A minibinder for 7-carboxy-7-deazaguanine synthase

The starting design is a 108-residue minibinder that lays its first and fourth helices across loops and helices of its target, 7-carboxy-7-deazaguanine synthase (QueE) from Hyperthermus butylicus.

Target sequence: MSRSARRKTSALNTVLRVVEVFASIQGEGPFTGTYSVFVRLAGCNLRCPFCDTRYAWSLEAGKPLGVEELVEEIARYEPSLVVITGGEPLLQRHPLNSLVEGLESLGLRVQLETNGILPAPARDEQLWRVYHVVSPKDVPVRVPGAKLHPSWVDYARATGRAWFKFLVANEQHVREVAEYVAKLGIPRSRVYIMPLTPEKLDMKELLELHSRIASLAVKWRLNFSPRLHLLVQLP

Starting binder: GSLEELFEEFFEITYEMLEHIYKAMEAAKRGDEETAKKHIEEALKLSEKLLEIARKAGSPELEKLARHLHETIKEMKEAFEKGDFERAIELMWEIIETVFEIIDIIES

This is the structural model for those sequences.
């Protein structure tokens, strides 16, 4: 890196701790199938036993990257969607708002993935205008400490830019989700159920699980989320 | 259990404190010094509650981290008063790192 480039980097005080940046397909939720760039932020406030990105739990897993540098890297992929994920991205909220500002200035569409423990965006945040897929971990999977912040329901009603995605393994789990979302006043049109995939499923088992959960989604009048990237074996 | 309830309360207050830190940073970025000051003062109050809870939980490590949060937030208040936003960013990251240390201790 040239001396001039290093001085520009050191003069930038807005950084994010980033584990990885890569292009793939959004495999889950309302934007399933979209050509996306994923930005995985380091650090999580949960230790979910079913997490498939445990390497992002520690803040030390992330390298500090300047927001302007990161925006330029993302733009070079020419994504249809930028997916900000992690860990839990809202633990880096202030520099995350700066990243969103840079991405929106280029007209890039942004989706955030969050466990919903931290509050929804306020009206004066750049995050207010992006899409959010909120994945509560208190029901049905009952991860300790995983209480959904109530502001997410208000945010979803006010903006129409949040959806709620739940991991389920069976009909009892779906029943629990249905009761939970009804209690919170979350409309069915904003709710996705997604297969809770055990660690080592072969393709036949994975397809059978998808079929069962999709059938339950129809029965319970909820949206279904695949784990499409697993089905098509994409990185 | 009462210890589990103390840790749950500790997390809730830690996240509320962090929300105030972020609101203070956003206010300072736009030049709204009065709002930034109000949120920093709320964050200081919450860090004192964290110290009380750490003591009730009998955790010297959490107590040390809660004290560090309190002192770092005091430095951030001074940085805002001087208009030193670069220093405030450094202190925000120190707060974030301390929050992750707290998470690691309680989740271990």
């Amino acid at each position: 890196m040239s001396r001039s480039a290093r001085r520009k980097t050191s003069a930038l005080n807005t950084v994010l701790r980033v584990v990885e940046v890569f292009a793939s397909i959004q495999g889950e939720g309302p934007f399933t199938g979209t050509y996306s760039v994923f930005v995985r932020l380091a650090g999580c406030n949960l230790r979910c036993p079913f997490c498939d990105t445990r390497y992002a739990w520690s803040l030390e897993a992330g390298k500090p990257l300047g927001v302007e540098e990161l925006v330029e890297e993302i733009a070079r992929y020419e994504p249809s969607l930028v997916v900000i994920t992690g860990g839990e991205p809202l633990l880096q909220r202030h520099p995350l708002n700066s990243l969103v500002e840079g991405l929106e200035s280029l007209g890039l569409r942004v989706q955030l993935e969050t466990n919903g423990i931290l509050p929804a965006p306020a009206r004066d945040e750049q995050l207010w205008r992006v899409y959010h897929v909120v994945s509560p971990k208190d029901v049905p999977v009952r991860v300790p400490g995983a209480k959904l912040h109530p502001s997410w329901v208000d945010y979803a009603r006010a903006t129409g830019r949040a959806w709620f995605k739940f991991l389920v393994a069976n009909e009892q789990h779906v029943r629990e989700v249905a009761e939970y979302v009804a209690k919170l006043g979350i409309p069915r049109s904003r709710v996705y159920i997604m297969p809770l995939t055990p660690e080592k499923l072969d393709m036949k088992e994975l397809l059978e699980l998808h079929s069962r959960i999709a059938s339950l989604a129809v029965k319970w009048r909820l949206n279904f989320s695949p784990r499409l990237h697993l089905l098509v074996q994409l990185p | 259990g009462s210890l589990e309830e103390l840790f749950e309360e500790f997390f809730e207050i830690t996240y509320e404190m962090l929300e105030h830190i972020y609101k203070a940073m956003e206010a300072a970025k736009r030049g709204d010094e009065e709002t930034a000051k109000k949120h920093i003062e709320e964050a200081l109050k919450l860090s004192e509650k964290l110290l009380e809870i750490a003591r009730k939980a009998g955790s010297p490590e959490l107590e040390k981290l809660a004290r560090h949060l309190h002192e770092t937030i005091k430095e951030m208040k001074e940085a805002f008063e001087k208009g030193d936003f670069e220093r405030a960013i450094e202190l925000m990251w120190e707060i974030i790192e301390t929050v992750f240390e707290i998470i690691d201790i309680i989740e271990s």

On binder helix 1, Tyr15 hydrogen bonds to target Asn45, Tyr22 to the backbone of target Leu91, and Glu26 to target His94. On helix 4, Trp93 and Phe100 both rest against target Leu59, while Asp104 forms a salt bridge with target Arg47.

All structures and outcomes here are computed, with no experiment behind them. Each step mutates the best binder so far, called the baseline, and is judged against it.

Step 1 is F11L/D104E. Binder Phe11 has no persistent contact with the target, and Asp104 pairs with target Arg47. The variant is predicted to bind more avidly than the starting design and becomes the baseline. Leu11 also stays clear of the target, and Glu104 keeps the salt bridge. The gain may reflect packing within the binder or the longer acid's reach; this step cannot separate them.

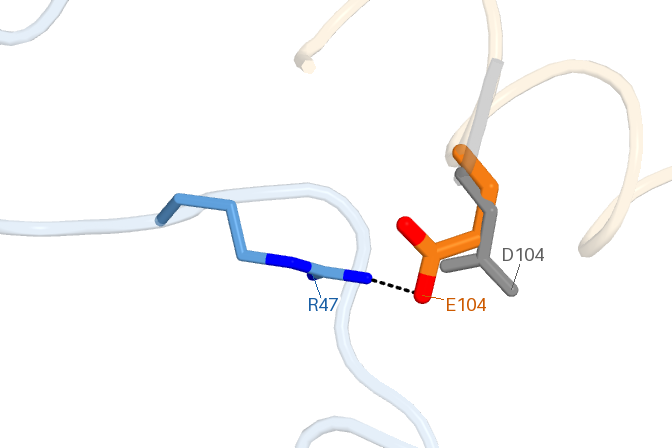
D104E beside target Arg47, with the old side chain gray, the new one orange and the target residue blue. Throughout, dashed lines are the polar contacts of just the one model drawn; the discussion ignores those that don't recur across predictions.

Step 2, L11Y/E104D, revisits the noncontacting Leu11 and shortens the acid facing target Arg47. The computed effect on binding is strongly unfavorable, so the baseline stays. Asp104 keeps the bridge and Tyr11 finds no lasting partner, so the contacts do not explain the loss. Perhaps a bulky, polar tyrosine disturbs the binder's own packing.

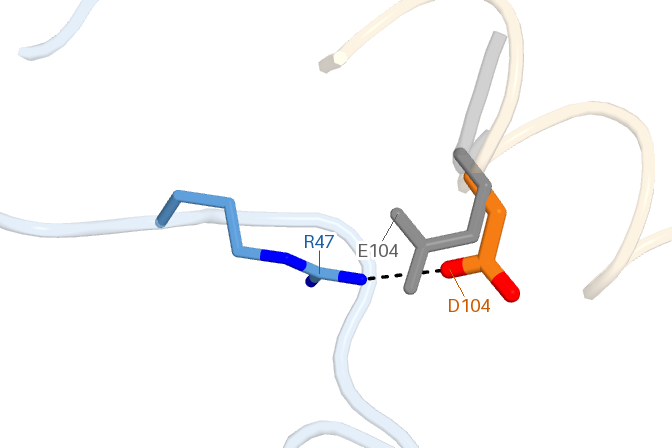
E104D beside target Arg47.

Step 3 is E19F/E104D. Binder Glu19 forms a salt bridge with target Arg93 and leans on Pro119, while Glu104 pairs with target Arg47. The variant loses heavily on predicted affinity and is dropped. It has no reliable placement on the target, so its contacts cannot be read. Removing the charge pair at 19 is only one possible contributor.

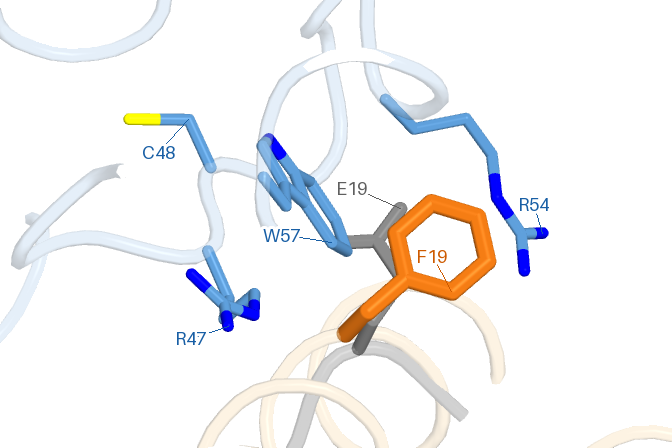
E19F, with the old binder overlaid on the new pose, near target Arg47, Cys48, Arg54 and Trp57.

Step 4 is E12W/W93K. Binder Glu12 only grazes target Lys147, whereas Trp93 lies against target Arg17 and Gln92. The modelled grip is far worse, and neither mutation is kept. Again the binder's position is uncertain. Replacing a broad ring with a positive charge beside an arginine is a plausible cause, though Trp12 may share the blame.

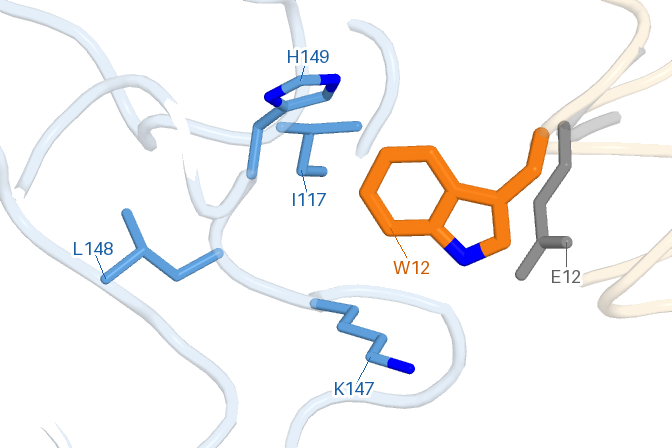
E12W with target Ile117, Lys147, Leu148 and His149.

Step 5 is E19L/Y22F/E104D. Binder Glu19 and Glu104 have the partners just described; Tyr22 hydrogen bonds to the target's Leu91 backbone and rests on its Arg93 and His94. The substitutions sharply reduce predicted affinity and are discarded. Leu19 and Phe22 cover much the same surface, and Asp104 keeps its bridge, but the charge pair at 19 and the hydrogen bond at 22 are gone. Nonpolar contact may not repay both losses.

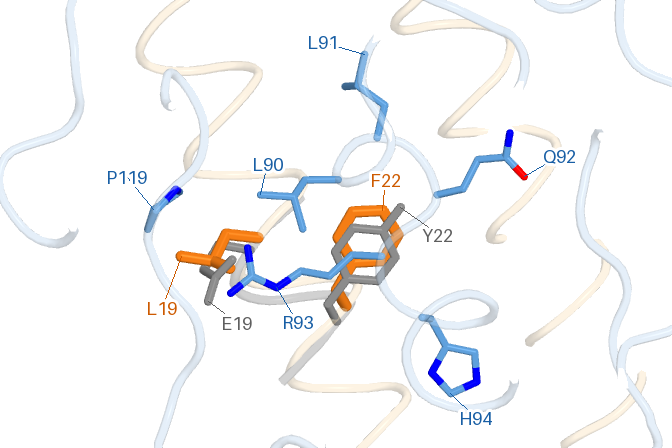
Y22F and E19L with target Leu91, Arg93, His94 and Pro119.

Step 6 is E104D/E107N. Binder Glu104 pairs with target Arg47, while Glu107 merely brushes target Asn45, Arg47 and Pro144. The variant is expected to bind slightly more avidly and becomes the baseline, now F11L/E107N relative to the start. Asp104 holds the bridge and Asn107 settles against the same arginine, which may explain the gain. Since aspartate is acceptable here, suspicion in steps 2, 3 and 5 shifts to the accompanying mutations.

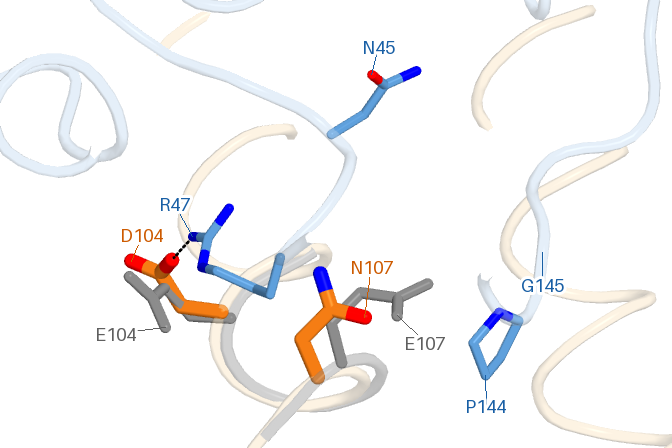
E107N and E104D with target Asn45, Arg47, Pro144 and Gly145.

Step 7 is E19Y alone, replacing the glutamate that meets target Arg93 and Pro119. The predicted effect is about nil, and the baseline stands. Tyr19 lies against both residues without the salt bridge, and binder Lys23 gains a bridge to target Asp124. The charge at 19 thus seems dispensable. Comparison with phenylalanine and leucine suggests that a polar tip helps, though neither was tried alone.

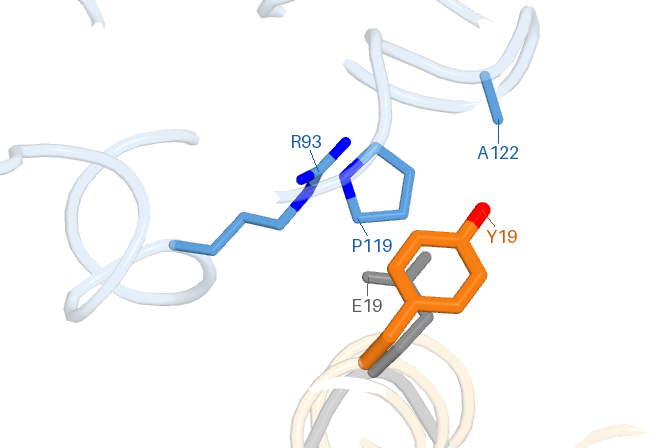
E19Y with target Arg93, Pro119 and Ala122.

Step 8, D104W/N107E, changes two binder residues that engage target Arg47, one by charge and one by packing. The variant loses badly on computed affinity and is set aside. No dependable pose emerges. Earlier baselines carry Glu107, so the likelier cause is a bulky tryptophan replacing the arginine's acidic partner.

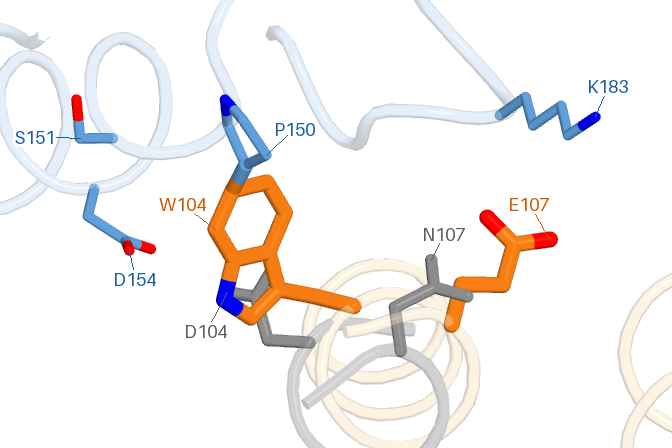
D104W and N107E, with the old binder overlaid on the new pose, near target Pro150, Ser151, Asp154 and Lys183.

Step 9 is I89Y/N107E. Binder Ile89 skims target Asn13 and Thr14, and Asn107 rests on target Arg47. The predicted grip is about the same, so the baseline holds. Tyr89 contacts target Thr14 and His94 and hydrogen bonds to the Val15 backbone, while Glu107 loosens from Arg47. A gain at one site may cancel a loss at the other.

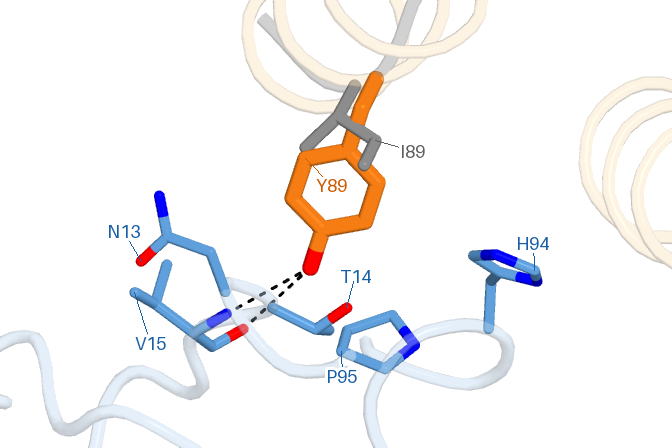
I89Y with target Asn13, Thr14, Val15 and His94.

Step 10 is M25L/N107E. Binder Met25 sits against target His94, and Asn107 against target Arg47. The pair slightly reduces modelled affinity and is not kept. Leu25 still reaches the histidine, but Glu107 again makes only glancing contacts. This fits a mild preference for asparagine over glutamate, although Leu25 may contribute.

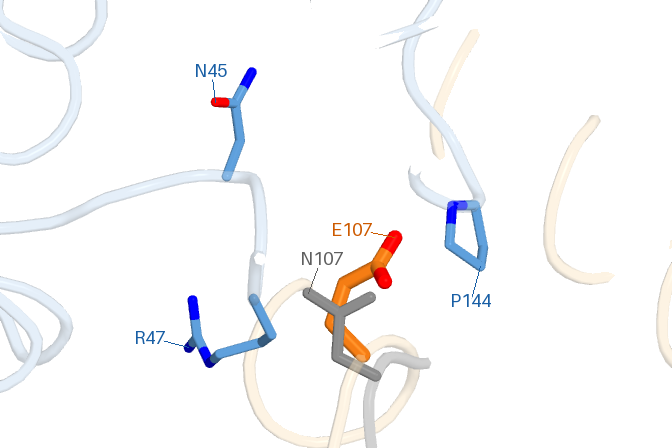
N107E with target Asn45, Arg47 and Pro144.

Step 11 is E19Y/K23R/F100L/N107Y. Binder Glu19 meets target Arg93 and Pro119, Lys23 has no regular partner, Phe100 covers target Gly43, Cys44, Leu59 and Leu91, and Asn107 touches target Arg47. The variant is predicted to bind more avidly, and all four mutations enter the baseline.

Tyr19 lies on target Arg93 and Pro119, Arg23 forms a salt bridge with target Asp124, and Leu100 keeps the old contacts except Leu91. Tyr107 spreads over target Leu46, Arg47 and Pro144, hydrogen bonding to the proline's backbone. Because E19Y alone ties, the added reach at 23 and 107 is an attractive explanation, but neither is isolated.

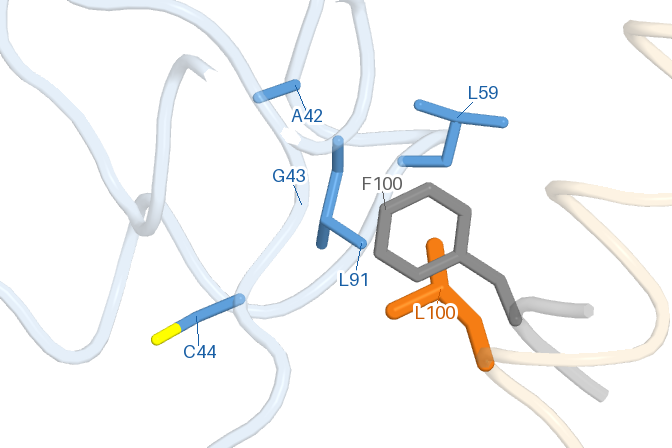
F100L with target Gly43, Cys44, Leu59 and Leu91.

Step 12 is Y19E/E26N. Binder Tyr19 rests on target Arg93 and Pro119; Glu26 hydrogen bonds to target His94 and touches Asn97. The computed effect is roughly neutral, and the baseline remains. Glu19 retains the proline contact, Asn26 hardly reaches the target, and Arg23 loses its bridge. New contacts from binder Phe85 and Glu86 to target Asn13 and Thr9, respectively, may compensate.

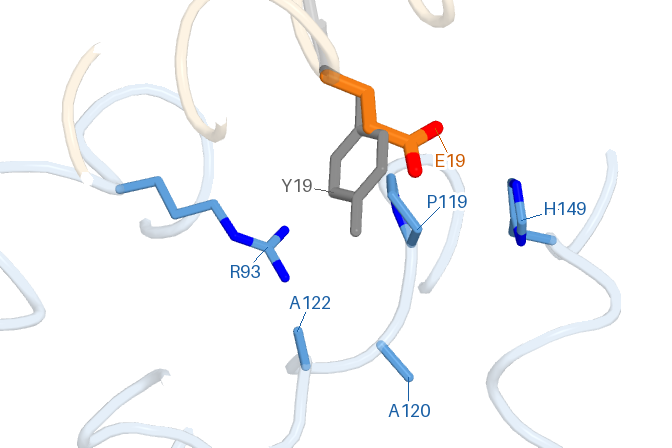
Y19E with target Arg93, Pro119, Ala120 and Ala122.

Step 13 is E8Q/Y15M/Y22L. Binder Glu8 grazes target Gly145, Tyr15 hydrogen bonds to target Asn45 and covers Ile117 and Leu118, and Tyr22 bonds to the target's Leu91 backbone. The variant ties on predicted affinity and is not adopted. Met15 keeps the packing and Leu22 touches target Arg93, but the tyrosines' hydrogen bonds vanish, while Gln8 gains one to the Gly145 backbone. Either that bond compensates, or packing matters more here than the hydroxyls. The lost bond at 22 is therefore a doubtful explanation for step 5 by itself.

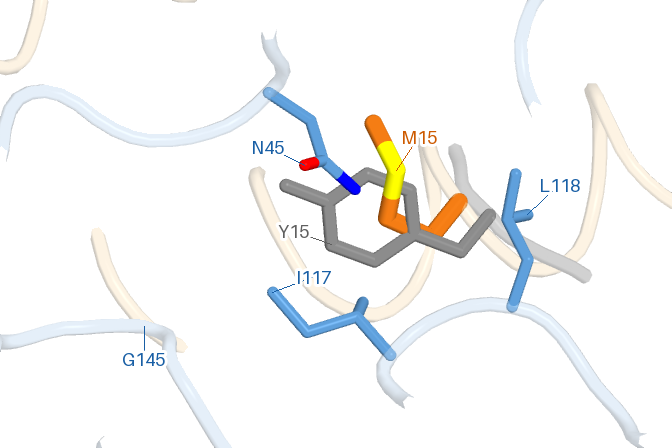
Y15M with target Asn45, Ile117, Leu118 and Gly145.

Step 14 is E26L/E101R. Binder Glu26 engages target His94 and Asn97, while binder Glu101 has no stable contact. The substitutions are about neutral for predicted affinity, leaving the baseline unchanged. Leu26 only brushes the target, Arg101 finds no partner, and binder Arg30 gains a hydrogen bond to the target's Asp124 backbone. As in step 12, the bond to His94 appears expendable.

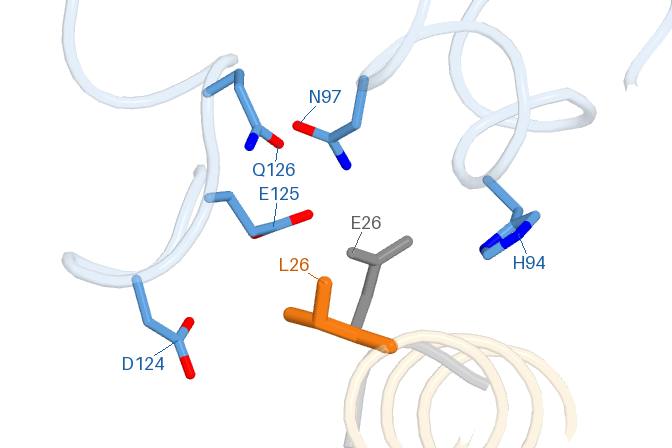
E26L with target His94, Asn97, Asp124 and Glu125.

The best design overall comes from step 11. It carries F11L/E19Y/K23R/F100L/E107Y relative to the start and is predicted to bind far better, with a confidently modelled interface.

Final binder: GSLEELFEEFLEITYEMLYHIYRAMEAAKRGDEETAKKHIEEALKLSEKLLEIARKAGSPELEKLARHLHETIKEMKEAFEKGDFERAIELMWEIIETVLEIIDIIYS

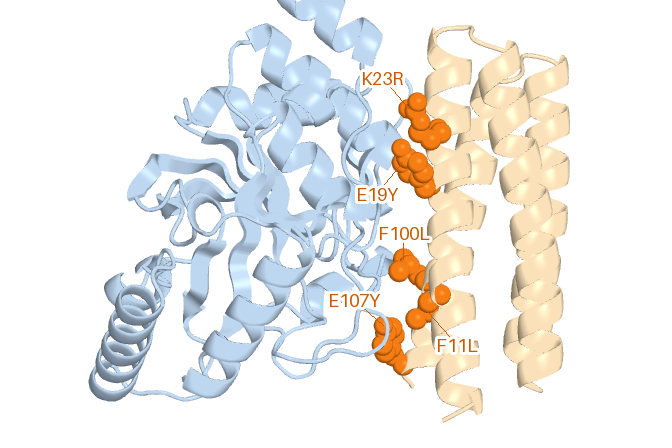
The final complex, with the target pale blue, the binder pale orange and side chains that differ from the start as orange spheres.

On binder helix 4, the predictions favor an acid of either length at 104 facing target Arg47, and a residue at 107 that lies against the same loop, with tyrosine in the best combination. They also favor keeping Trp93 over target Arg17 and Gln92, and a hydrophobic leucine or phenylalanine at 100 against target Gly43 and Leu59.

On helix 1, they favor side chains at 15 and 22 that cover target Ile117, Leu118 and Arg93, and tyrosine or glutamate at 19 beside target Pro119. In the best design, Arg23 and Arg30 meet target Asp124, Lys29 meets target Glu101, and Met25, Phe85 and Met92 surround target His94. Position 26 is permissive.

The mutations to avoid, each seen only in combination, are tryptophan at 104, lysine at 93 together with tryptophan at 12, wholly nonpolar residues at 19, and tyrosine at 11, even though that position makes no steady contact with the target.